Engineer: The target is the Gnk2-homologous domain of Arabidopsis thaliana cysteine-rich receptor-like protein kinase 8: FYLNHDCPNRTTYSSNSTYSTNLKTLLSSFASRNASYSTGFQNIRAGQTPDRVTGLFLCRGDLSPEVCSNCVAFSVNESLTRCPNQREAVFYYEECILRYSHKNF

The starting nanobody, numbered sequentially along its chain, is: QVQLQESGGGLVQPGGSLRLSCAASGTIPFKGLAGWYRQAPGKERELVASISSDDRTAYAESVEGRFTISRDNVKNTLYLQMNSLKPEDTAMYYCRDLFTDSWGQGTQVTVSS

In silico complex, binder last:
Amino acid sequence: FYLNHDCPNRTTYSSNSTYSTNLKTLLSSFASRNASYSTGFQNIRAGQTPDRVTGLFLCRGDLSPEVCSNCVAFSVNESLTRCPNQREAVFYYEECILRYSHKNF
Amino acid sequence: QVQLQESGGGLVQPGGSLRLSCAASGTIPFKGLAGWYRQAPGKERELVASISSDDRTAYAESVEGRFTISRDNVKNTLYLQMNSLKPEDTAMYYCRDLFTDSWGQGTQVTVSS
Repeated sequence: FYLNHDCPNRTTYSSNSTYSTNLKTLLSSFASRNASYSTGFQNIRAGQTPDRVTGLFLCRGDLSPEVCSNCVAFSVNESLTRCPNQREAVFYYEECILRYSHKNF
Repeated sequence: QVQLQESGGGLVQPGGSLRLSCAASGTIPFKGLAGWYRQAPGKERELVASISSDDRTAYAESVEGRFTISRDNVKNTLYLQMNSLKPEDTAMYYCRDLFTDSWGQGTQVTVSS
């Protein structure tokens, strides 16, 4: 399922920062019942400048909501495991893509 | 800050069952994502199951249908019910609270005849 990830070690945040809270809030929303798994796409923001986080997930269009949600939940957990304290990350799975950044997109 | 402690591991025969518990202390834990990971000897730590704040669950393909993650908000405890255990499930099992970025110390599960 996991293919690859990219989290450049150029911009970081501290574990107790407002950015950390905003990122975890955004990522938790992607794993919630209310996430857009039936459409397979969600692009949202959490927090305010300068601590705003933009994030998205995208599932393959031929997947059931259950497969999409499972992939997104795994990618959310893996991003904070493999890319601790990085402001930006992209995770690539066969089923879905997860991306977040301090930059707008 | 949250402290996590796993319990419930042990030695069990194939086909058996175990229930793991992860007790949390400190600030209100498990507000966001929480989960169970496992690490077998010589392998990378892998996510086994996760549960969201509104009880959306996700499972690794290798355990789906056999394991159930749950949470008790009164006791601040995360559970993993493991049924139909296989030798491949032998690993050190860890709980994690994503919101506080906290890990437990692990509990060993050994499935052997």

Analyst: All structures and binding outcomes here are predictions from modelled complexes, not measurements.

Engineer: Can I order the binder change L98F without worrying about losing binding?

Analyst: Yes, predicted binding improves. In CDR3, leucine reaches only target L80, whereas phenylalanine also meets K24, L27 and V76. The broad ring probably suits this largely nonpolar patch between helices. Binder Y37 and R96 give up hydrogen bonds to target T81, with Y37 switching to the target's N77 backbone. This becomes the reference.

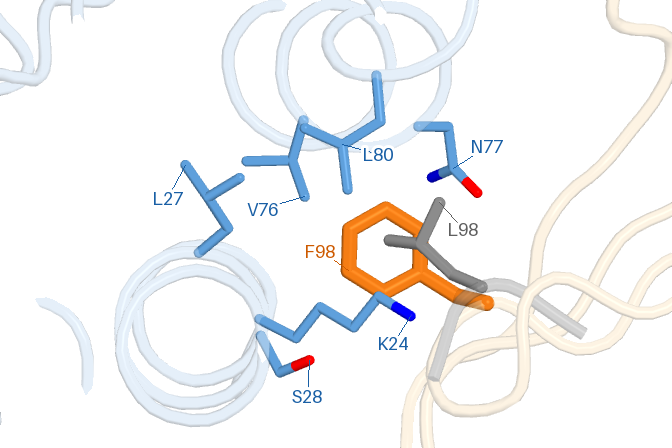
L98F beside target K24, L27, V76 and L80, with the old side chain gray, the new one orange and target residues blue. These views use one predicted model apiece and draw its polar contacts as dashes; the text counts only contacts that most of the models share.

Engineer: Does Y59F with F98L gain or lose affinity against that reference?

Analyst: It loses predicted affinity, so the reference stays. In CDR2, F59 makes a backbone hydrogen bond to target N70, which tyrosine only grazes. But L98 retreats to target L80 alone. That reverses the previous gain and is the likelier cause, though Y59F isn't tested separately.

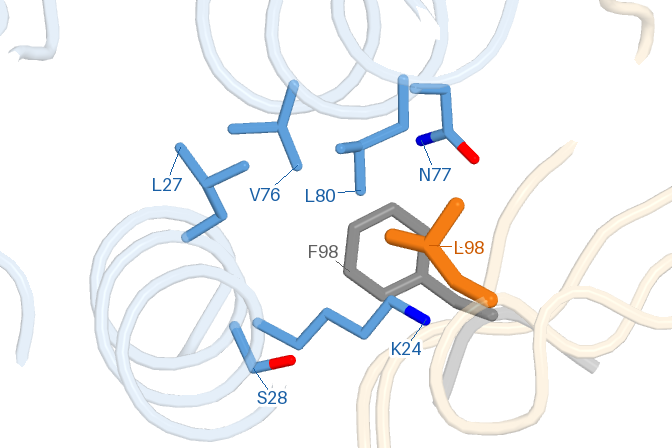
F98L with target K24, L27, V76 and L80.

Engineer: Is binding preserved with D101E?

Analyst: Preserved and improved, the prediction says. This CDR3 aspartate hardly reaches target K24, while glutamate forms a salt bridge with it and rests against target L80. The extra methylene seems to bring the same charge within range of the lysine. E101 joins the reference.

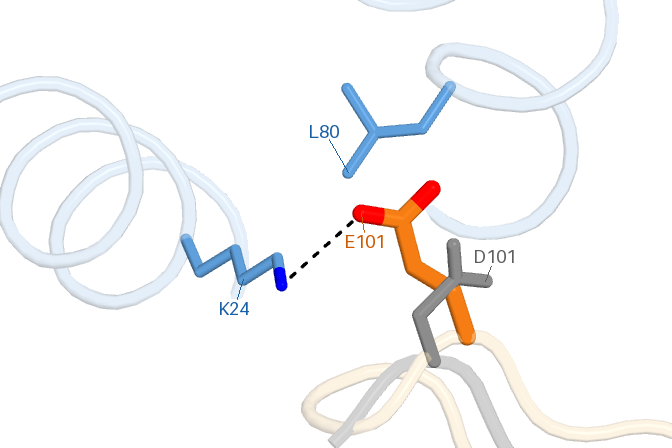
D101E with target K24 and L80.

Engineer: What are R56G, A58Y and E101P together likely to do to binding?

Analyst: Likely diminish it greatly, and no reliable complex emerges. In the reference's CDR2, R56 lies against target R33 and Y37 and hydrogen-bonds to S69, while A58 sits against target N70 and F74. Glycine removes that long side chain, tyrosine may crowd the helix, and proline cannot form the K24 salt bridge. Any could be responsible, and none is kept.

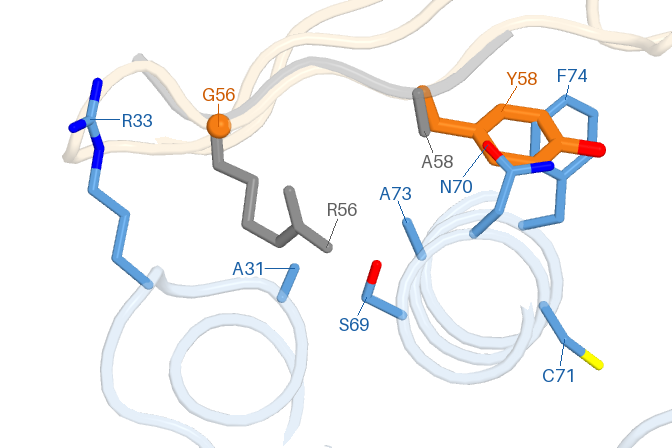
R56G and A58Y, laid onto the earlier pose, near target R33, S69, N70 and F74.

Engineer: Following A34N and F99W, how does the binder compare with the reference?

Analyst: It is predicted to bind better. In CDR3, tryptophan keeps phenylalanine's backbone hydrogen bond to target K24 and its packing on K24 and T25, while trading S28 for T21. CDR1 position 34 only brushes target N77 with either residue. The larger ring is a plausible explanation, but the changes aren't separated, and both carry forward.

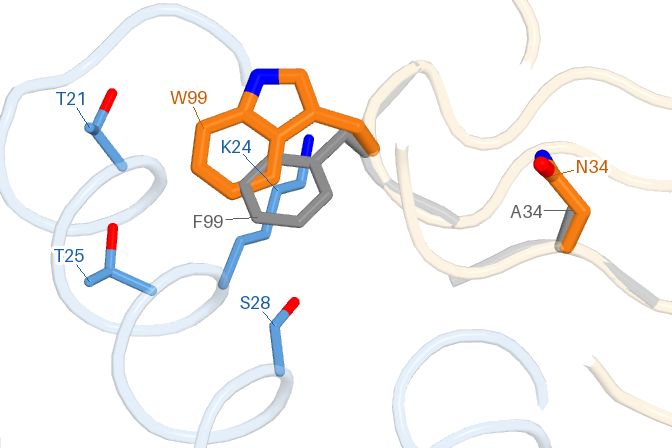
F99W and A34N, with target T21, K24, T25 and S28.

Engineer: Can I order N34F without risking binding?

Analyst: No, predicted binding drops sharply, leaving no dependable pose. Binder N34 scarcely meets target N77, so lost contacts don't explain it. A bulky ring might disturb the nanobody's own packing. N34 stays.

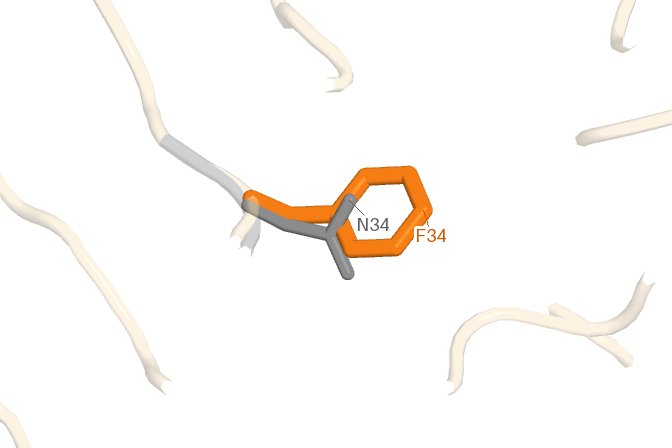
N34F laid onto the earlier pose, with no target residue close enough to draw.

Engineer: Does L33Y with S50Y gain or lose affinity?

Analyst: It loses a great deal of predicted affinity, and its placement becomes uncertain. In the reference, CDR1's L33 touches target A31 and N77, and CDR2's S50 hydrogen-bonds to N77. Two tyrosines may be too much bulk against these helices. Both are discarded.

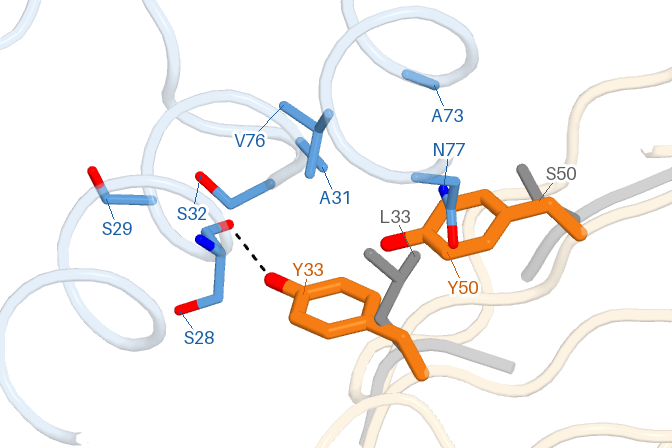
L33Y and S50Y near target S28, A31, A73 and N77.

Engineer: Is binding preserved with N34A, W99Y and E101D?

Analyst: No, it's heavily reduced in the prediction. Y99 holds on to target K24 but loses tryptophan's contacts with T21 and T25, and D101 loses the K24 salt bridge. A34 makes no consistent contact. The weakened CDR3 grip is a likely reason, though the blame can't be divided. The reference stands.

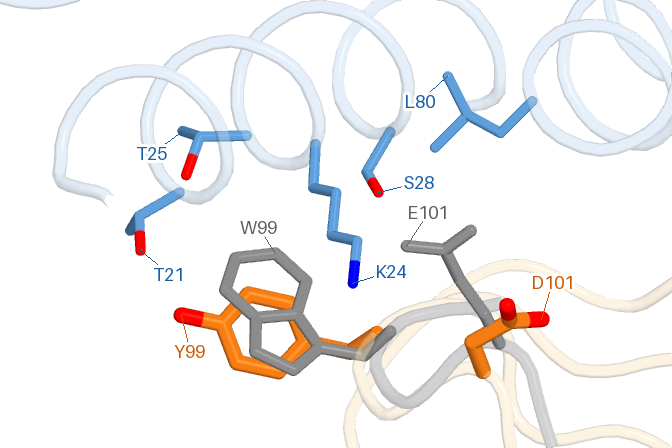
W99Y and E101D with target T21, K24, T25 and L80.

Engineer: What are D55Y and T100S likely to do?

Analyst: Likely nothing much to binding. CDR2 position 55 only skims target R33 as either aspartate or tyrosine, and CDR3 position 100 has no lasting target contact either way. Both side chains seem peripheral, and neither change is adopted here.

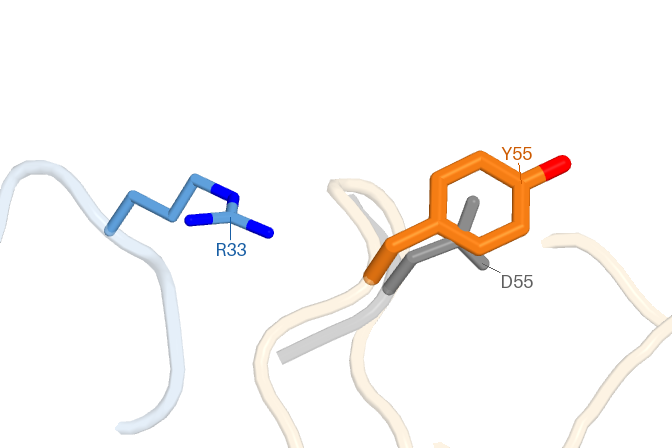
D55Y beside target R33.

Engineer: Following S52L and F98L, how does binding compare?

Analyst: It is predicted to be far worse, with no trustworthy pose. Leucine replaces the ring at 98 that spans target K24, L27, V76, N77 and L80. In CDR2, S52 only just reaches target A31, but a larger residue might crowd that spot. The two effects can't be separated, and the reference is unchanged.

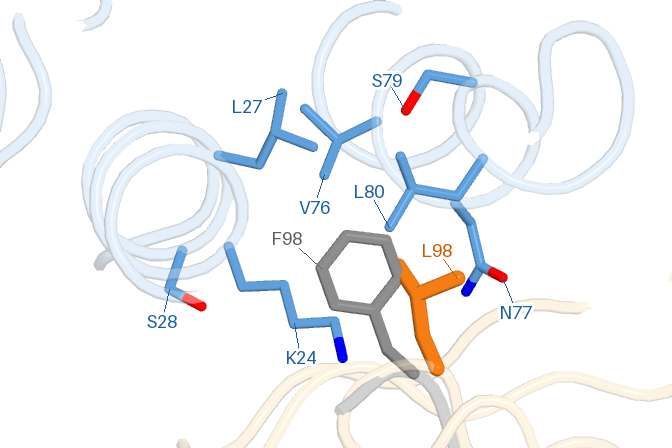
F98L among target K24, L27, V76, N77 and L80.

Engineer: Can I order S52D, D54Y and R96H together without losing binding?

Analyst: No, binding likely falls steeply, and the model can't settle on a complex. In the reference, CDR2's D54 nestles against target loop residues S32 and R33, with hydrogen bonds involving both its own backbone and R33's. Binder S52 and CDR3's R96 make only marginal contacts. Losing the aspartate is my main suspect, but this trio can't establish that. None is retained.

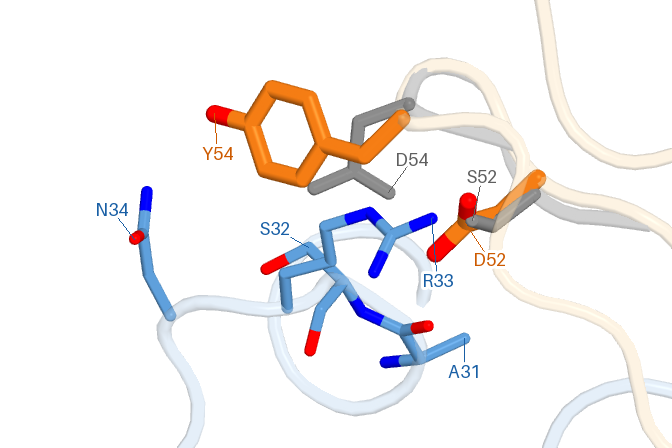
D54Y and S52D, laid onto the earlier pose, beside target A31, S32, R33 and N34.

Engineer: Does N34R with Y59F gain or lose affinity?

Analyst: It loses predicted affinity by a wide margin. F59 preserves the backbone hydrogen bond Y59 now makes to target N70, and R34 finds no stable partner. Elsewhere, binder L33 loses target N77 and binder W103 loses T81. Those small shifts don't readily explain so large a drop, although bulk at 34 may again be involved. Neither change stays.

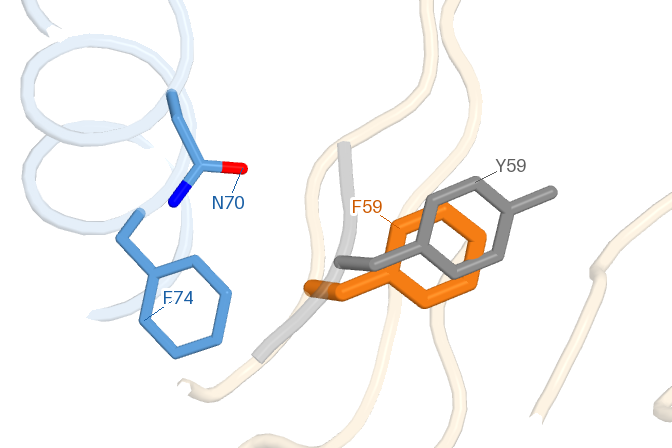
Y59F with target N70 and F74.

Engineer: Is binding preserved with L33I, D55Y and R56K?

Analyst: Preserved and improved, as modelled. I33 keeps target A31 and exchanges N77 for S28. Y55 gains a backbone hydrogen bond to target R33. K56 retains arginine's packing on target R33 and Y37 and its hydrogen bond to S69. The fit may be subtly better, but no single change earns the credit, and D55Y made little difference earlier alongside T100S. All three enter the reference.

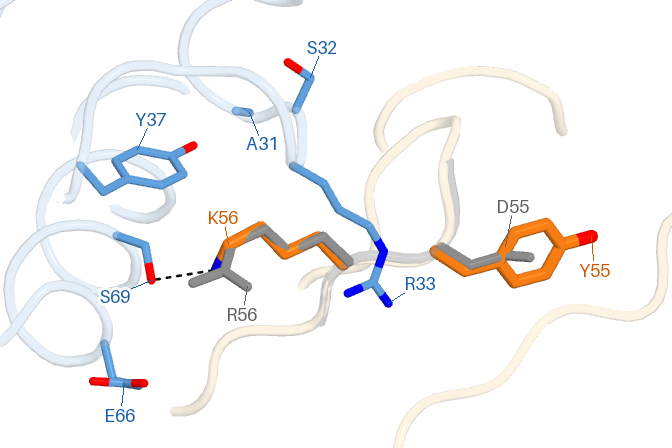
R56K and D55Y with target R33, Y37 and S69.

Engineer: What's Y55W likely to do?

Analyst: Likely nothing appreciable to binding. Both residues hydrogen-bond to target R33 through their backbone, so the kind of ring probably matters little. Y55 remains.

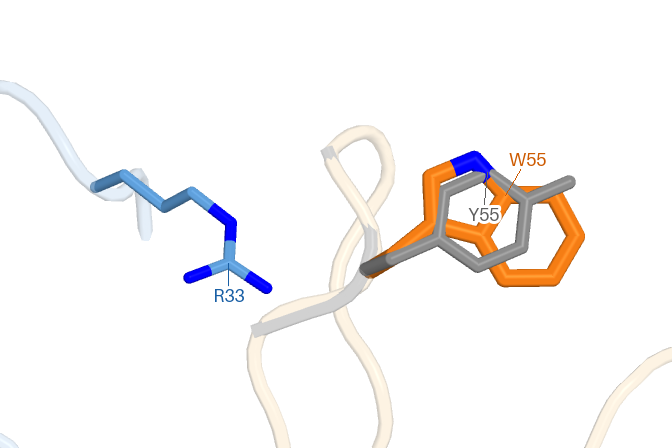
Y55W beside target R33.

Engineer: Following S50H, how does the binder compare?

Analyst: It is expected to bind worse than the reference. Histidine keeps serine's hydrogen bond to target N77 and adds contact with A73, but binder Y59 loses its backbone bond to target N70. The larger side chain may nudge CDR2 away from the helix, so an added contact needn't be a gain. S50 is kept.

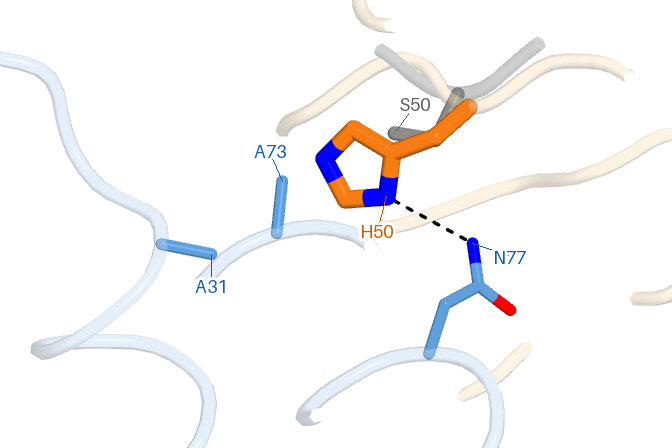
S50H with target A31, A73 and N77.

Engineer: Can I order F98M without worrying about binding?

Analyst: No, predicted binding drops substantially. Like leucine, methionine reaches only target L80, abandoning K24, L27 and V76. Binder W99 also loses target T25, and framework L47 loses E78. Being hydrophobic is apparently not enough without the ring's breadth, so F98 stays.

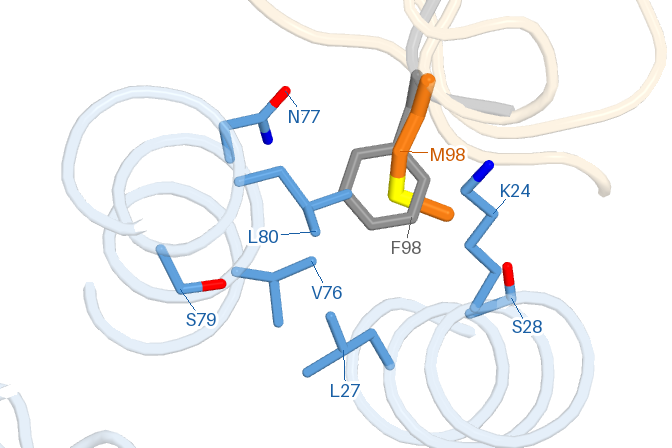
F98M with target K24, L27, V76 and L80.

Engineer: Does D54G gain or lose affinity?

Analyst: It loses much of its predicted affinity, and no credible pose remains. Glycine removes the side chain that fits against target S32 and R33 and can hydrogen-bond to R33's backbone. It may also loosen CDR2. This single change supports the earlier suspicion about D54, which is retained.

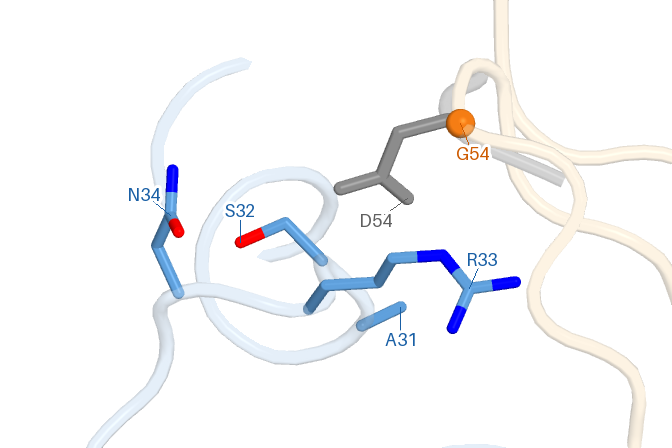
D54G, laid onto the earlier pose, beside target A31, S32, R33 and N34.

Engineer: Which design comes out best overall?

Analyst: The reference from the L33I, D55Y and R56K step, which also carries A34N, L98F, F99W and D101E. It has a confidently modelled interface and is predicted to bind far better than the start: QVQLQESGGGLVQPGGSLRLSCAASGTIPFKGINGWYRQAPGKERELVASISSDYKTAYAESVEGRFTISRDNVKNTLYLQMNSLKPEDTAMYYCRDFWTESWGQGTQVTVSS

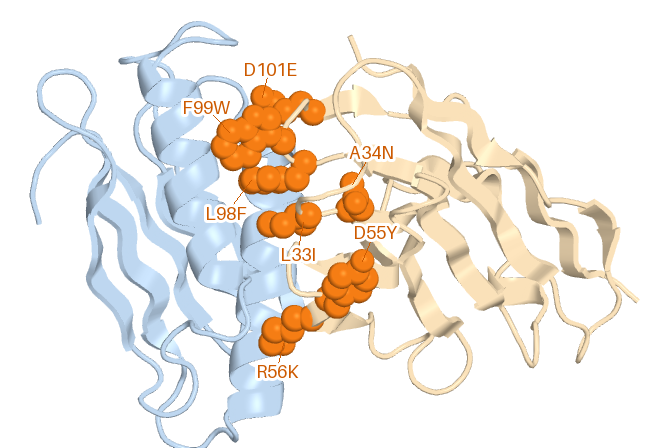
The final complex, with the target pale blue, the binder pale orange and side chains that differ from the start as orange spheres.

Engineer: What does this target want from a binder?

Analyst: The predictions favor a CDR3 anchored around target K24. That means phenylalanine at binder 98 to span K24, L27, V76 and L80, and glutamate at 101 to reach the lysine's charge. Tryptophan at 99 covers target T21 through T25, though its benefit is never isolated.

At the target's R33 loop, they favor aspartate at binder 54 and a long, basic side chain at 56 that also reaches target S69. Position 55 is more forgiving. Against the helices, the best design has an aliphatic residue at 33, small ones at 50 and 58, and Y59's backbone bonded to target N70. Binder framework residues Y37, L47 and A60 add contacts in the stretch from target F74 to E78.

The predictions argue against leucine or methionine at 98, glycine at 54, shortening 101 to aspartate, and bulk at 34 or 50, even where a bigger side chain adds a contact.